The starting design is a 120-residue nanobody modelled against an adenylate cyclase-associated CAP C-terminal domain-containing protein from Nematocida.

Target sequence: MNHRVIEIKQLRGECRVVEVEPDHAVYIADISESQVVIKGKCMKVVAIDVQKSMIAVHSVAVTVEVARAKASLFVLGACPMAVLEQCVECRIGVVGKKAEMRLRRCASLSLVRLEGVNMEKETPESLDEMCRSKKEEHLPDEMQILLEEGAVKSSIVKNG

Starting nanobody: QVQLQESGGGLVQAGGSLRLSCAASGSNPYFLAAGWYRQAPGKQRELLASIFVGGSTEYADSVKDRFTISRDNAKNTVYLQINSLKPEDTAVYYCNSRIRIGEGKGDDYWGQGTQVTVSS

Backbone model:
Amino acid sequence: MNHRVIEIKQLRGECRVVEVEPDHAVYIADISESQVVIKGKCMKVVAIDVQKSMIAVHSVAVTVEVARAKASLFVLGACPMAVLEQCVECRIGVVGKKAEMRLRRCASLSLVRLEGVNMEKETPESLDEMCRSKKEEHLPDEMQILLEEGAVKSSIVKNG
Amino acid sequence: QVQLQESGGGLVQAGGSLRLSCAASGSNPYFLAAGWYRQAPGKQRELLASIFVGGSTEYADSVKDRFTISRDNAKNTVYLQINSLKPEDTAVYYCNSRIRIGEGKGDDYWGQGTQVTVSS
Repeated sequence: MNHRVIEIKQLRGECRVVEVEPDHAVYIADISESQVVIKGKCMKVVAIDVQKSMIAVHSVAVTVEVARAKASLFVLGACPMAVLEQCVECRIGVVGKKAEMRLRRCASLSLVRLEGVNMEKETPESLDEMCRSKKEEHLPDEMQILLEEGAVKSSIVKNG
Repeated sequence: QVQLQESGGGLVQAGGSLRLSCAASGSNPYFLAAGWYRQAPGKQRELLASIFVGGSTEYADSVKDRFTISRDNAKNTVYLQINSLKPEDTAVYYCNSRIRIGEGKGDDYWGQGTQVTVSS
């Protein structure tokens, strides 16, 4: 599968809006006290070493992957699979009606459902406010979650 | 031009509470980070609480059980709820915020301060 790479690295106290196309893969690394918006639909987003920040992803065809995040907000639009590893004190806002989430070695994660929201018509500020004003659900440290319309189903993932 | 204005200080008895406000003026300000500091006469300015984009908060150990920082983006305002006040909390309280004015780096702003006086 051919793809083009967009890298966003070493942001400190910044706001970045990145417009993407379907064959893009976005790699985000080393982000602190910043806001990143991935606008449009791309193949995947990978975010590594993120703290005290907000990342909003409008739409991905395959996955959003997050490794080593702390004290951060992730707002996910259309996202078939989200994989989170070593994420602590994070909140995940999910707009899509269906998604699979896999959690590994996480702590203090929470989930907020934002069904019916059109991310393309919302500002990052309004998405942030929605995530803070709606009821959150606390997630276990290790879990596979299936989100369906009006429901959350979960199972324990065993390392074997 | 963005300006920060603190309010909500005043004279209060020990054990009391106040809510301090830090309002940003201007069109479409957005807080990437905000913090509350205080400075008593003859002392160094002390960071008390911070709130970051995405909602996470941090507190100084001296106040973490009594103070709560929060944000209302619709009102462009950051709050500090200060409870169980003690005479040693008497100080001028300052808001410092990094506010974005579009894409790119946010700028840092300070308010003028609001006096909190706690009587015994």

All structures and outcomes here are computed predictions, untested by experiment. Numbering runs sequentially along each chain, not by an antibody scheme.

The binder's CDR3 lies along target residues Gly13 to Val17, held partly by backbone hydrogen bonds. CDR2 covers the target's Glu33, Ser34, Lys52, Ser53 and Ala71. CDR1 and the nearby framework reach an acidic helical patch carrying Glu125 and Asp128. Each variant is compared with its parent, the best design so far.

Q: The binder's Ser56, in CDR2, rests against target Ala71 and hydrogen-bonds to its backbone. Does Ser56→Val reduce predicted affinity?

A: Yes, sharply, so serine stays. The model finds no reliable placement for this variant. Valine is branched and has no hydroxyl, which probably suits this small polar site poorly.

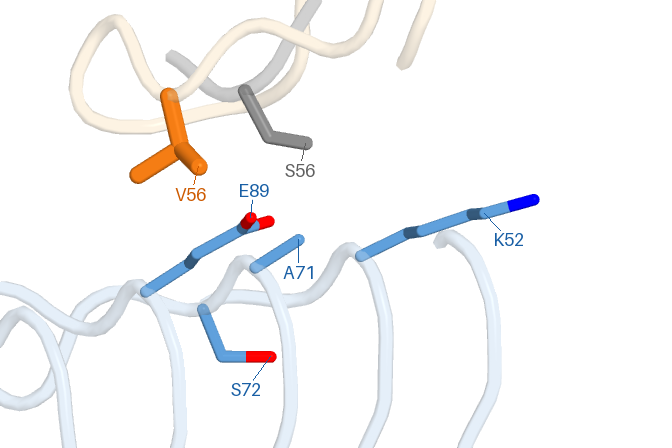
Ser56→Val, with the old side chain in gray, the new one in orange, and target Lys52, Ala71, Ser72 and Glu89 in blue. Throughout, dashed lines are the polar contacts of just the one model drawn; some don't hold up in repeat predictions, and the text doesn't count them.

Q: Ala33, in CDR1, only grazes target Glu33. Would you expect Ala33→His to loosen the binder's hold?

A: Yes, the modelled hold loosens, and alanine is kept. Histidine gets no better purchase on Glu33, while the binder's Glu103 loses contact with target Arg16. The ring may disturb the loops without adding anything useful.

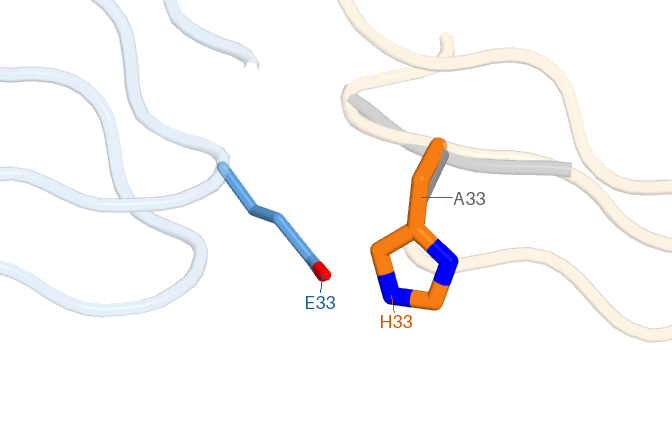
Ala33→His beside target Glu33.

Q: Arg98, in CDR3, lies against target Gly13. True or false: Arg98→Ser would outperform the parent.

A: False, it is predicted to bind far less well and is dropped. Serine makes no lasting target contact. Binder Asn73 gains contact with target Glu125, but Tyr30 loses its hydrogen bond to target Asp128, and Glu103 leaves target Arg16. The long arginine may help brace the surrounding loops.

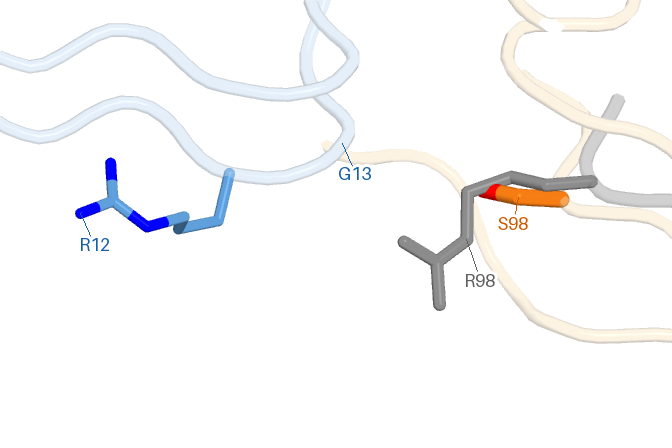
Arg98→Ser with target Arg12 and Gly13.

Q: Asp107, in CDR3, has no persistent contact with the target. What do you predict Asp107→Asn does to complex formation?

A: Complex formation is predicted to be favored, and this variant becomes the parent. Asparagine does not engage the target either, so contacts do not explain the gain. Removing a negative charge might help near an acidic surface, or might settle the loop.

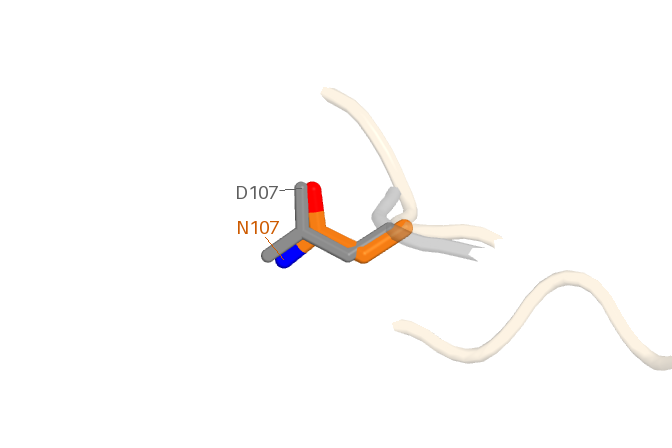
Asp107→Asn, with no target residue close enough to draw.

Q: Tyr30, in CDR1, leans on target Glu125 and hydrogen-bonds to Asp128. Would Tyr30→Ile be worth keeping?

A: Yes, computed binding improves, and Ile30 joins Asn107 in the parent. Isoleucine gives up the hydrogen bond but touches target Cys15 and Gln35 as well as Glu125. Binder Leu32 now reaches target Cys15 and Ser34, and Arg71 gains a backbone hydrogen bond with target Arg132, although the binder's Arg100 loses its polar links to Gln35 and Glu125. A compact hydrophobic side chain seems to let CDR1 sit more snugly.

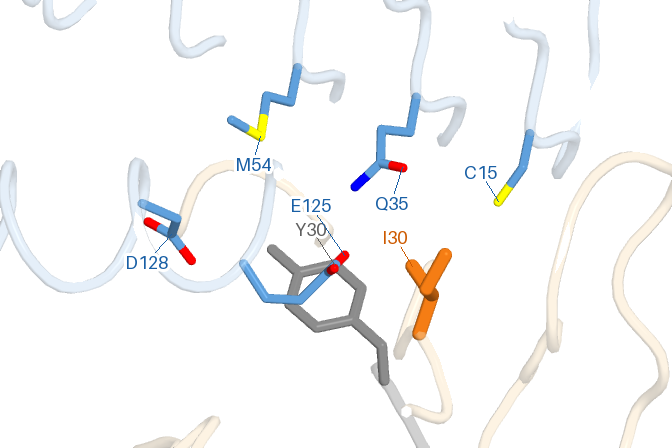
Tyr30→Ile among target Cys15, Gln35, Met54, Glu125 and Asp128.

Q: The binder's Asn28 just brushes target Glu125. If you tried Asn28→Gly, what would you anticipate?

A: A large predicted decline, so the parent stands. Glycine has no stable target contact, binder Leu32 leaves target Ser34, and Asn73 loses a backbone hydrogen bond with target Glu129. Asparagine may matter mainly for holding CDR1 in shape.

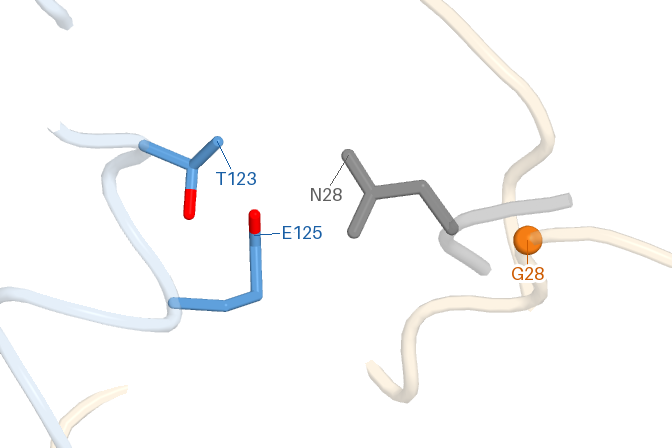
Asn28→Gly near target Thr123 and Glu125.

Q: Glu103, in CDR3, lies against target Arg16 and Val17 and hydrogen-bonds to the Val17 backbone. Does Glu103→Leu reduce affinity in the model?

A: Yes, predicted affinity falls steeply, and glutamate stays. Leucine still touches Val17 but loses both Arg16 and the hydrogen bond. Binder Arg100 regains its salt bridge to target Glu125, while Ile30 and Leu32 lose some packing. An acidic, polar side chain probably suits the neighborhood of Arg16 better than a hydrocarbon does.

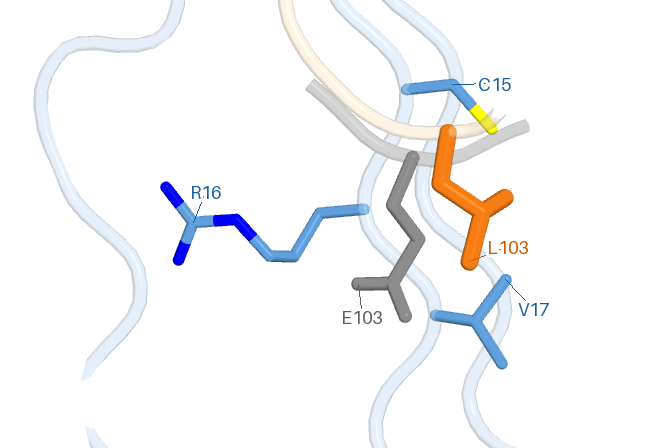
Glu103→Leu with target Cys15, Arg16 and Val17.

Q: Binder Asn28 skims target Glu125, and Gly104 hydrogen-bonds backbone to backbone with target Cys15. Would you expect Asn28→Tyr together with Gly104→Ala to loosen the hold?

A: Yes, the predicted hold is far looser, and neither substitution is kept. No dependable bound arrangement emerges. Either change could distort its loop, and this pair cannot show which is responsible.

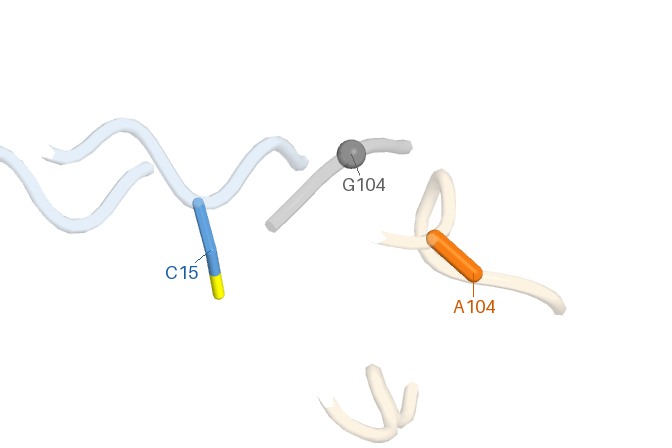
Gly104→Ala beside target Cys15, with the variant laid onto the parent's pose.

Q: Arg100, in CDR3, rests on target Cys15. True or false: Arg100→Phe would outperform the parent.

A: False, its computed binding is much poorer, and it is set aside. The ring touches target Gly13, Glu14, Cys15 and Gln35, yet binder Asn73 loses its backbone hydrogen bond with target Glu129. A rigid, bulky group here may shift the rest of the binder, so broader local contact need not mean a better fit.

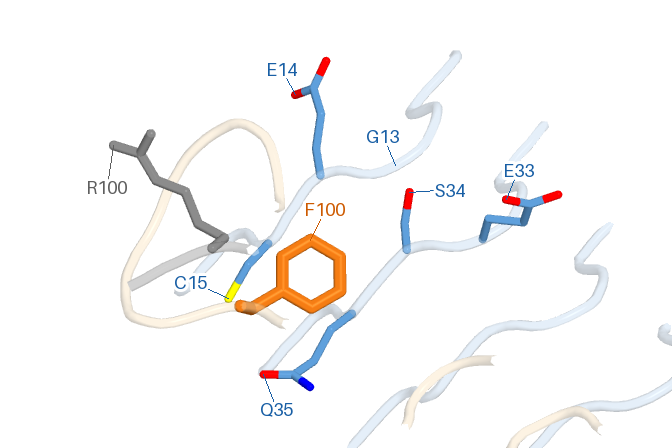
Arg100→Phe among target Gly13, Glu14, Cys15, Glu33, Ser34 and Gln35.

Q: Binder Gly104 pairs its backbone with target Cys15. How would Gly104→Ser affect complex formation?

A: It is predicted to be strongly disfavored, so glycine remains. The backbone bond disappears, as do binder Leu32's contact with target Ser34 and Asn73's hydrogen bond to the target's Glu125 backbone. The loop may need a shape or a close approach that glycine allows most easily.

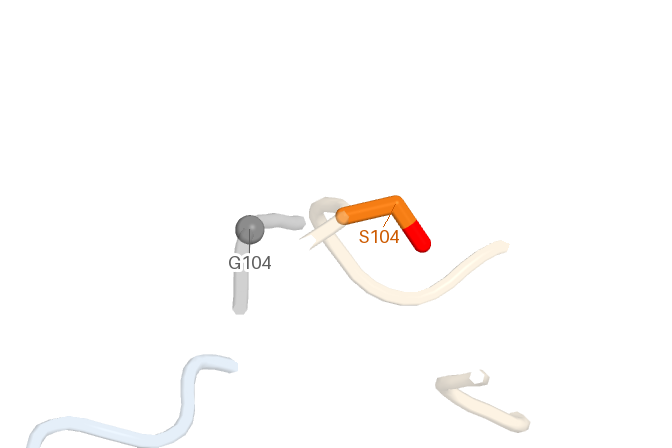
Gly104→Ser, with the parent laid onto the variant's pose and no target residue near enough to draw.

Q: Given that same backbone bond to target Cys15, would Gly104→Arg be worth keeping?

A: No, modelled binding declines greatly. The bond survives, but arginine brings positive charge close to target Arg16, and binder Ile30 and Leu32 lose some packing. Repulsion may contribute, though neutral serine fares badly too, suggesting that having a side chain here is the shared problem.

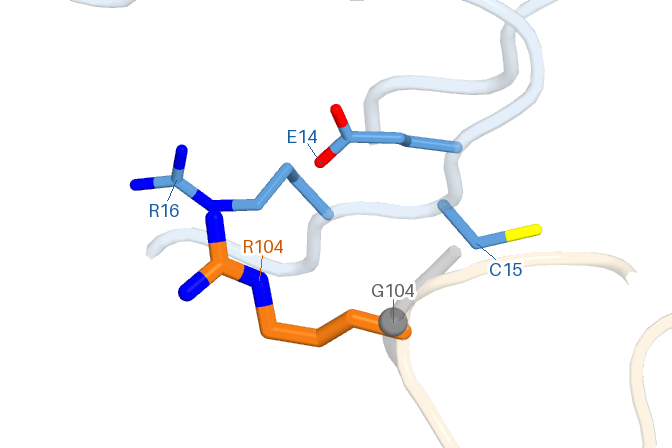
Gly104→Arg with target Glu14, Cys15 and Arg16.

Q: Binder Val53 nestles among target Glu33, Ser34, Gln35 and Ser53, while Glu103 engages target Arg16 and Val17. What would you anticipate from Val53→Glu with Glu103→Ile?

A: A steep decline in predicted binding, leaving the parent unchanged. The model cannot place the variant with confidence. The new glutamate could repel target Glu33, and isoleucine may share leucine's shortcomings at position 103, but their effects cannot be separated.

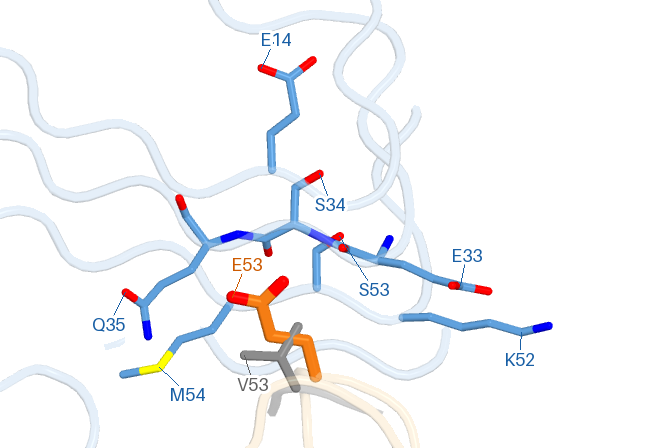
Val53→Glu, with the variant laid onto the parent's pose, among target residues including Glu33, Ser34, Gln35 and Ser53.

Q: Binder Ser56 still touches target Ala71 and bonds to its backbone. Does Ser56→Asp reduce predicted affinity?

A: Yes, by a wide margin, and serine is retained. As with valine, there is no trustworthy bound structure. Aspartate is polar, but it is charged and normally cannot donate a side-chain hydrogen bond. Both results suggest a need for serine's small, neutral hydroxyl.

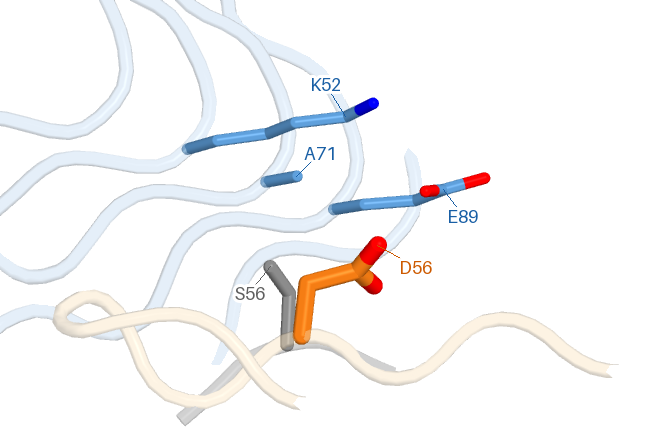
Ser56→Asp with target Lys52, Ala71 and Glu89.

Q: In CDR3, Arg100 contacts target Cys15, while Asp108 has no regular partner on the target. Would you expect Arg100→Ala with Asp108→Glu to loosen the hold?

A: No, the predicted hold tightens, and both are carried forward. Alanine only grazes Cys15, Glu108 makes no lasting contact, and binder Lys105 stops packing against target Glu14. These contacts do not account for the gain. Less bulk at position 100 would fit the phenylalanine result, but neither substitution can be credited alone.

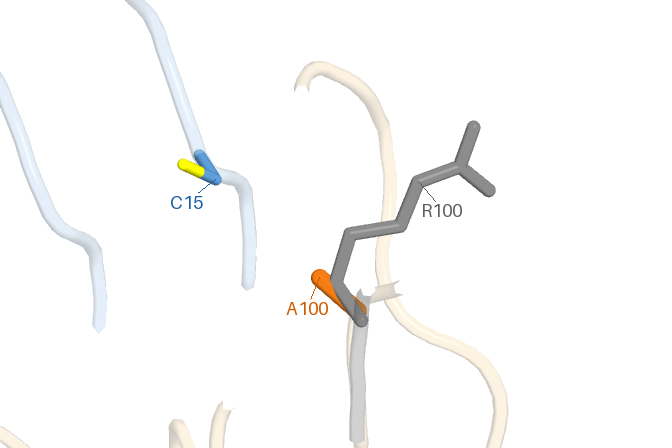
Arg100→Ala beside target Cys15.

Q: Phe52, in CDR2, lies across target Glu33 and Lys52. True or false: Phe52→Ile would outperform the parent.

A: False, it is predicted to bind much more weakly, so phenylalanine stays. Isoleucine keeps Lys52 but loses Glu33, although binder Lys105 regains contact with target Glu14. The broad, flat ring probably spans these long side chains in a way isoleucine cannot.

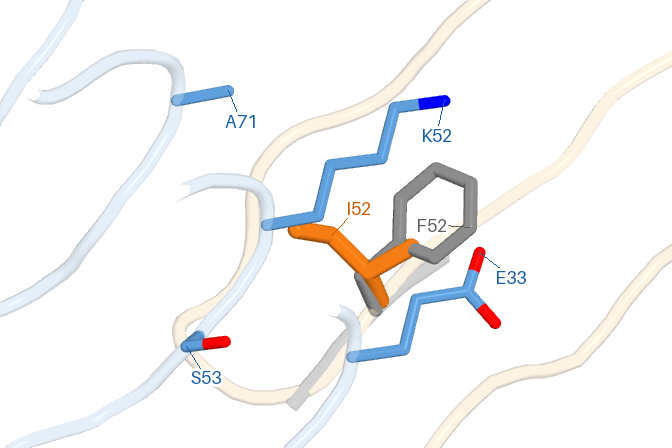
Phe52→Ile with target Glu33, Lys52, Ser53 and Ala71.

The best design overall carries Tyr30→Ile, Arg100→Ala, Asp107→Asn and Asp108→Glu. It is predicted to bind far better than the start, and its interface is modelled with confidence.

Final nanobody: QVQLQESGGGLVQAGGSLRLSCAASGSNPIFLAAGWYRQAPGKQRELLASIFVGGSTEYADSVKDRFTISRDNAKNTVYLQINSLKPEDTAVYYCNSRIAIGEGKGNEYWGQGTQVTVSS

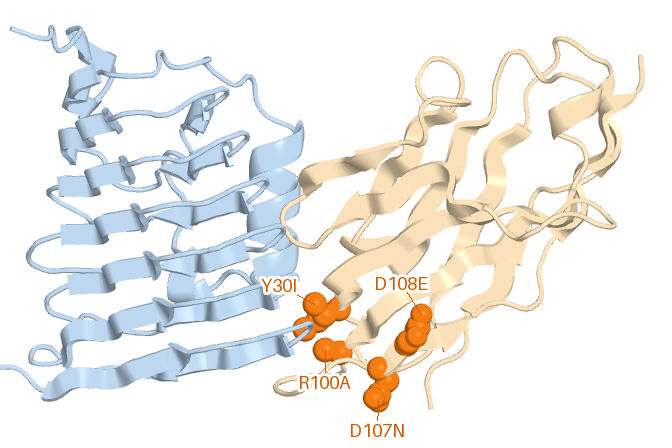
The final complex, with the target in pale blue, the binder in pale orange, and side chains that differ from the start as orange spheres.

Against this target, the predictions favor a CDR3 whose Gly104 and Gly106 pair with the backbone of target Cys15 and Gly13, supported by a long Arg98 and by an acidic Glu103 beside target Arg16. In CDR2 they favor aromatic Phe52 over target Glu33 and Lys52, and the small hydroxyl of Ser56 at target Ala71. The best design also keeps compact Val53 and the salt bridges from Glu58 to target Lys52 and from framework Arg71 to target Asp128. In CDR1, aliphatic Ile30 is preferred to tyrosine, with Leu32 packing nearby and Asn28 and Ala33 left in place. Neutral Asn107 is favored, as is Ala100 together with Glu108.

The predictions argue against side chains at binder position 104, a bulky ring at 100, a hydrophobic residue at 103, and branching or negative charge at 56. They also counsel care with residues that scarcely meet the target, since these may shape the loops that do.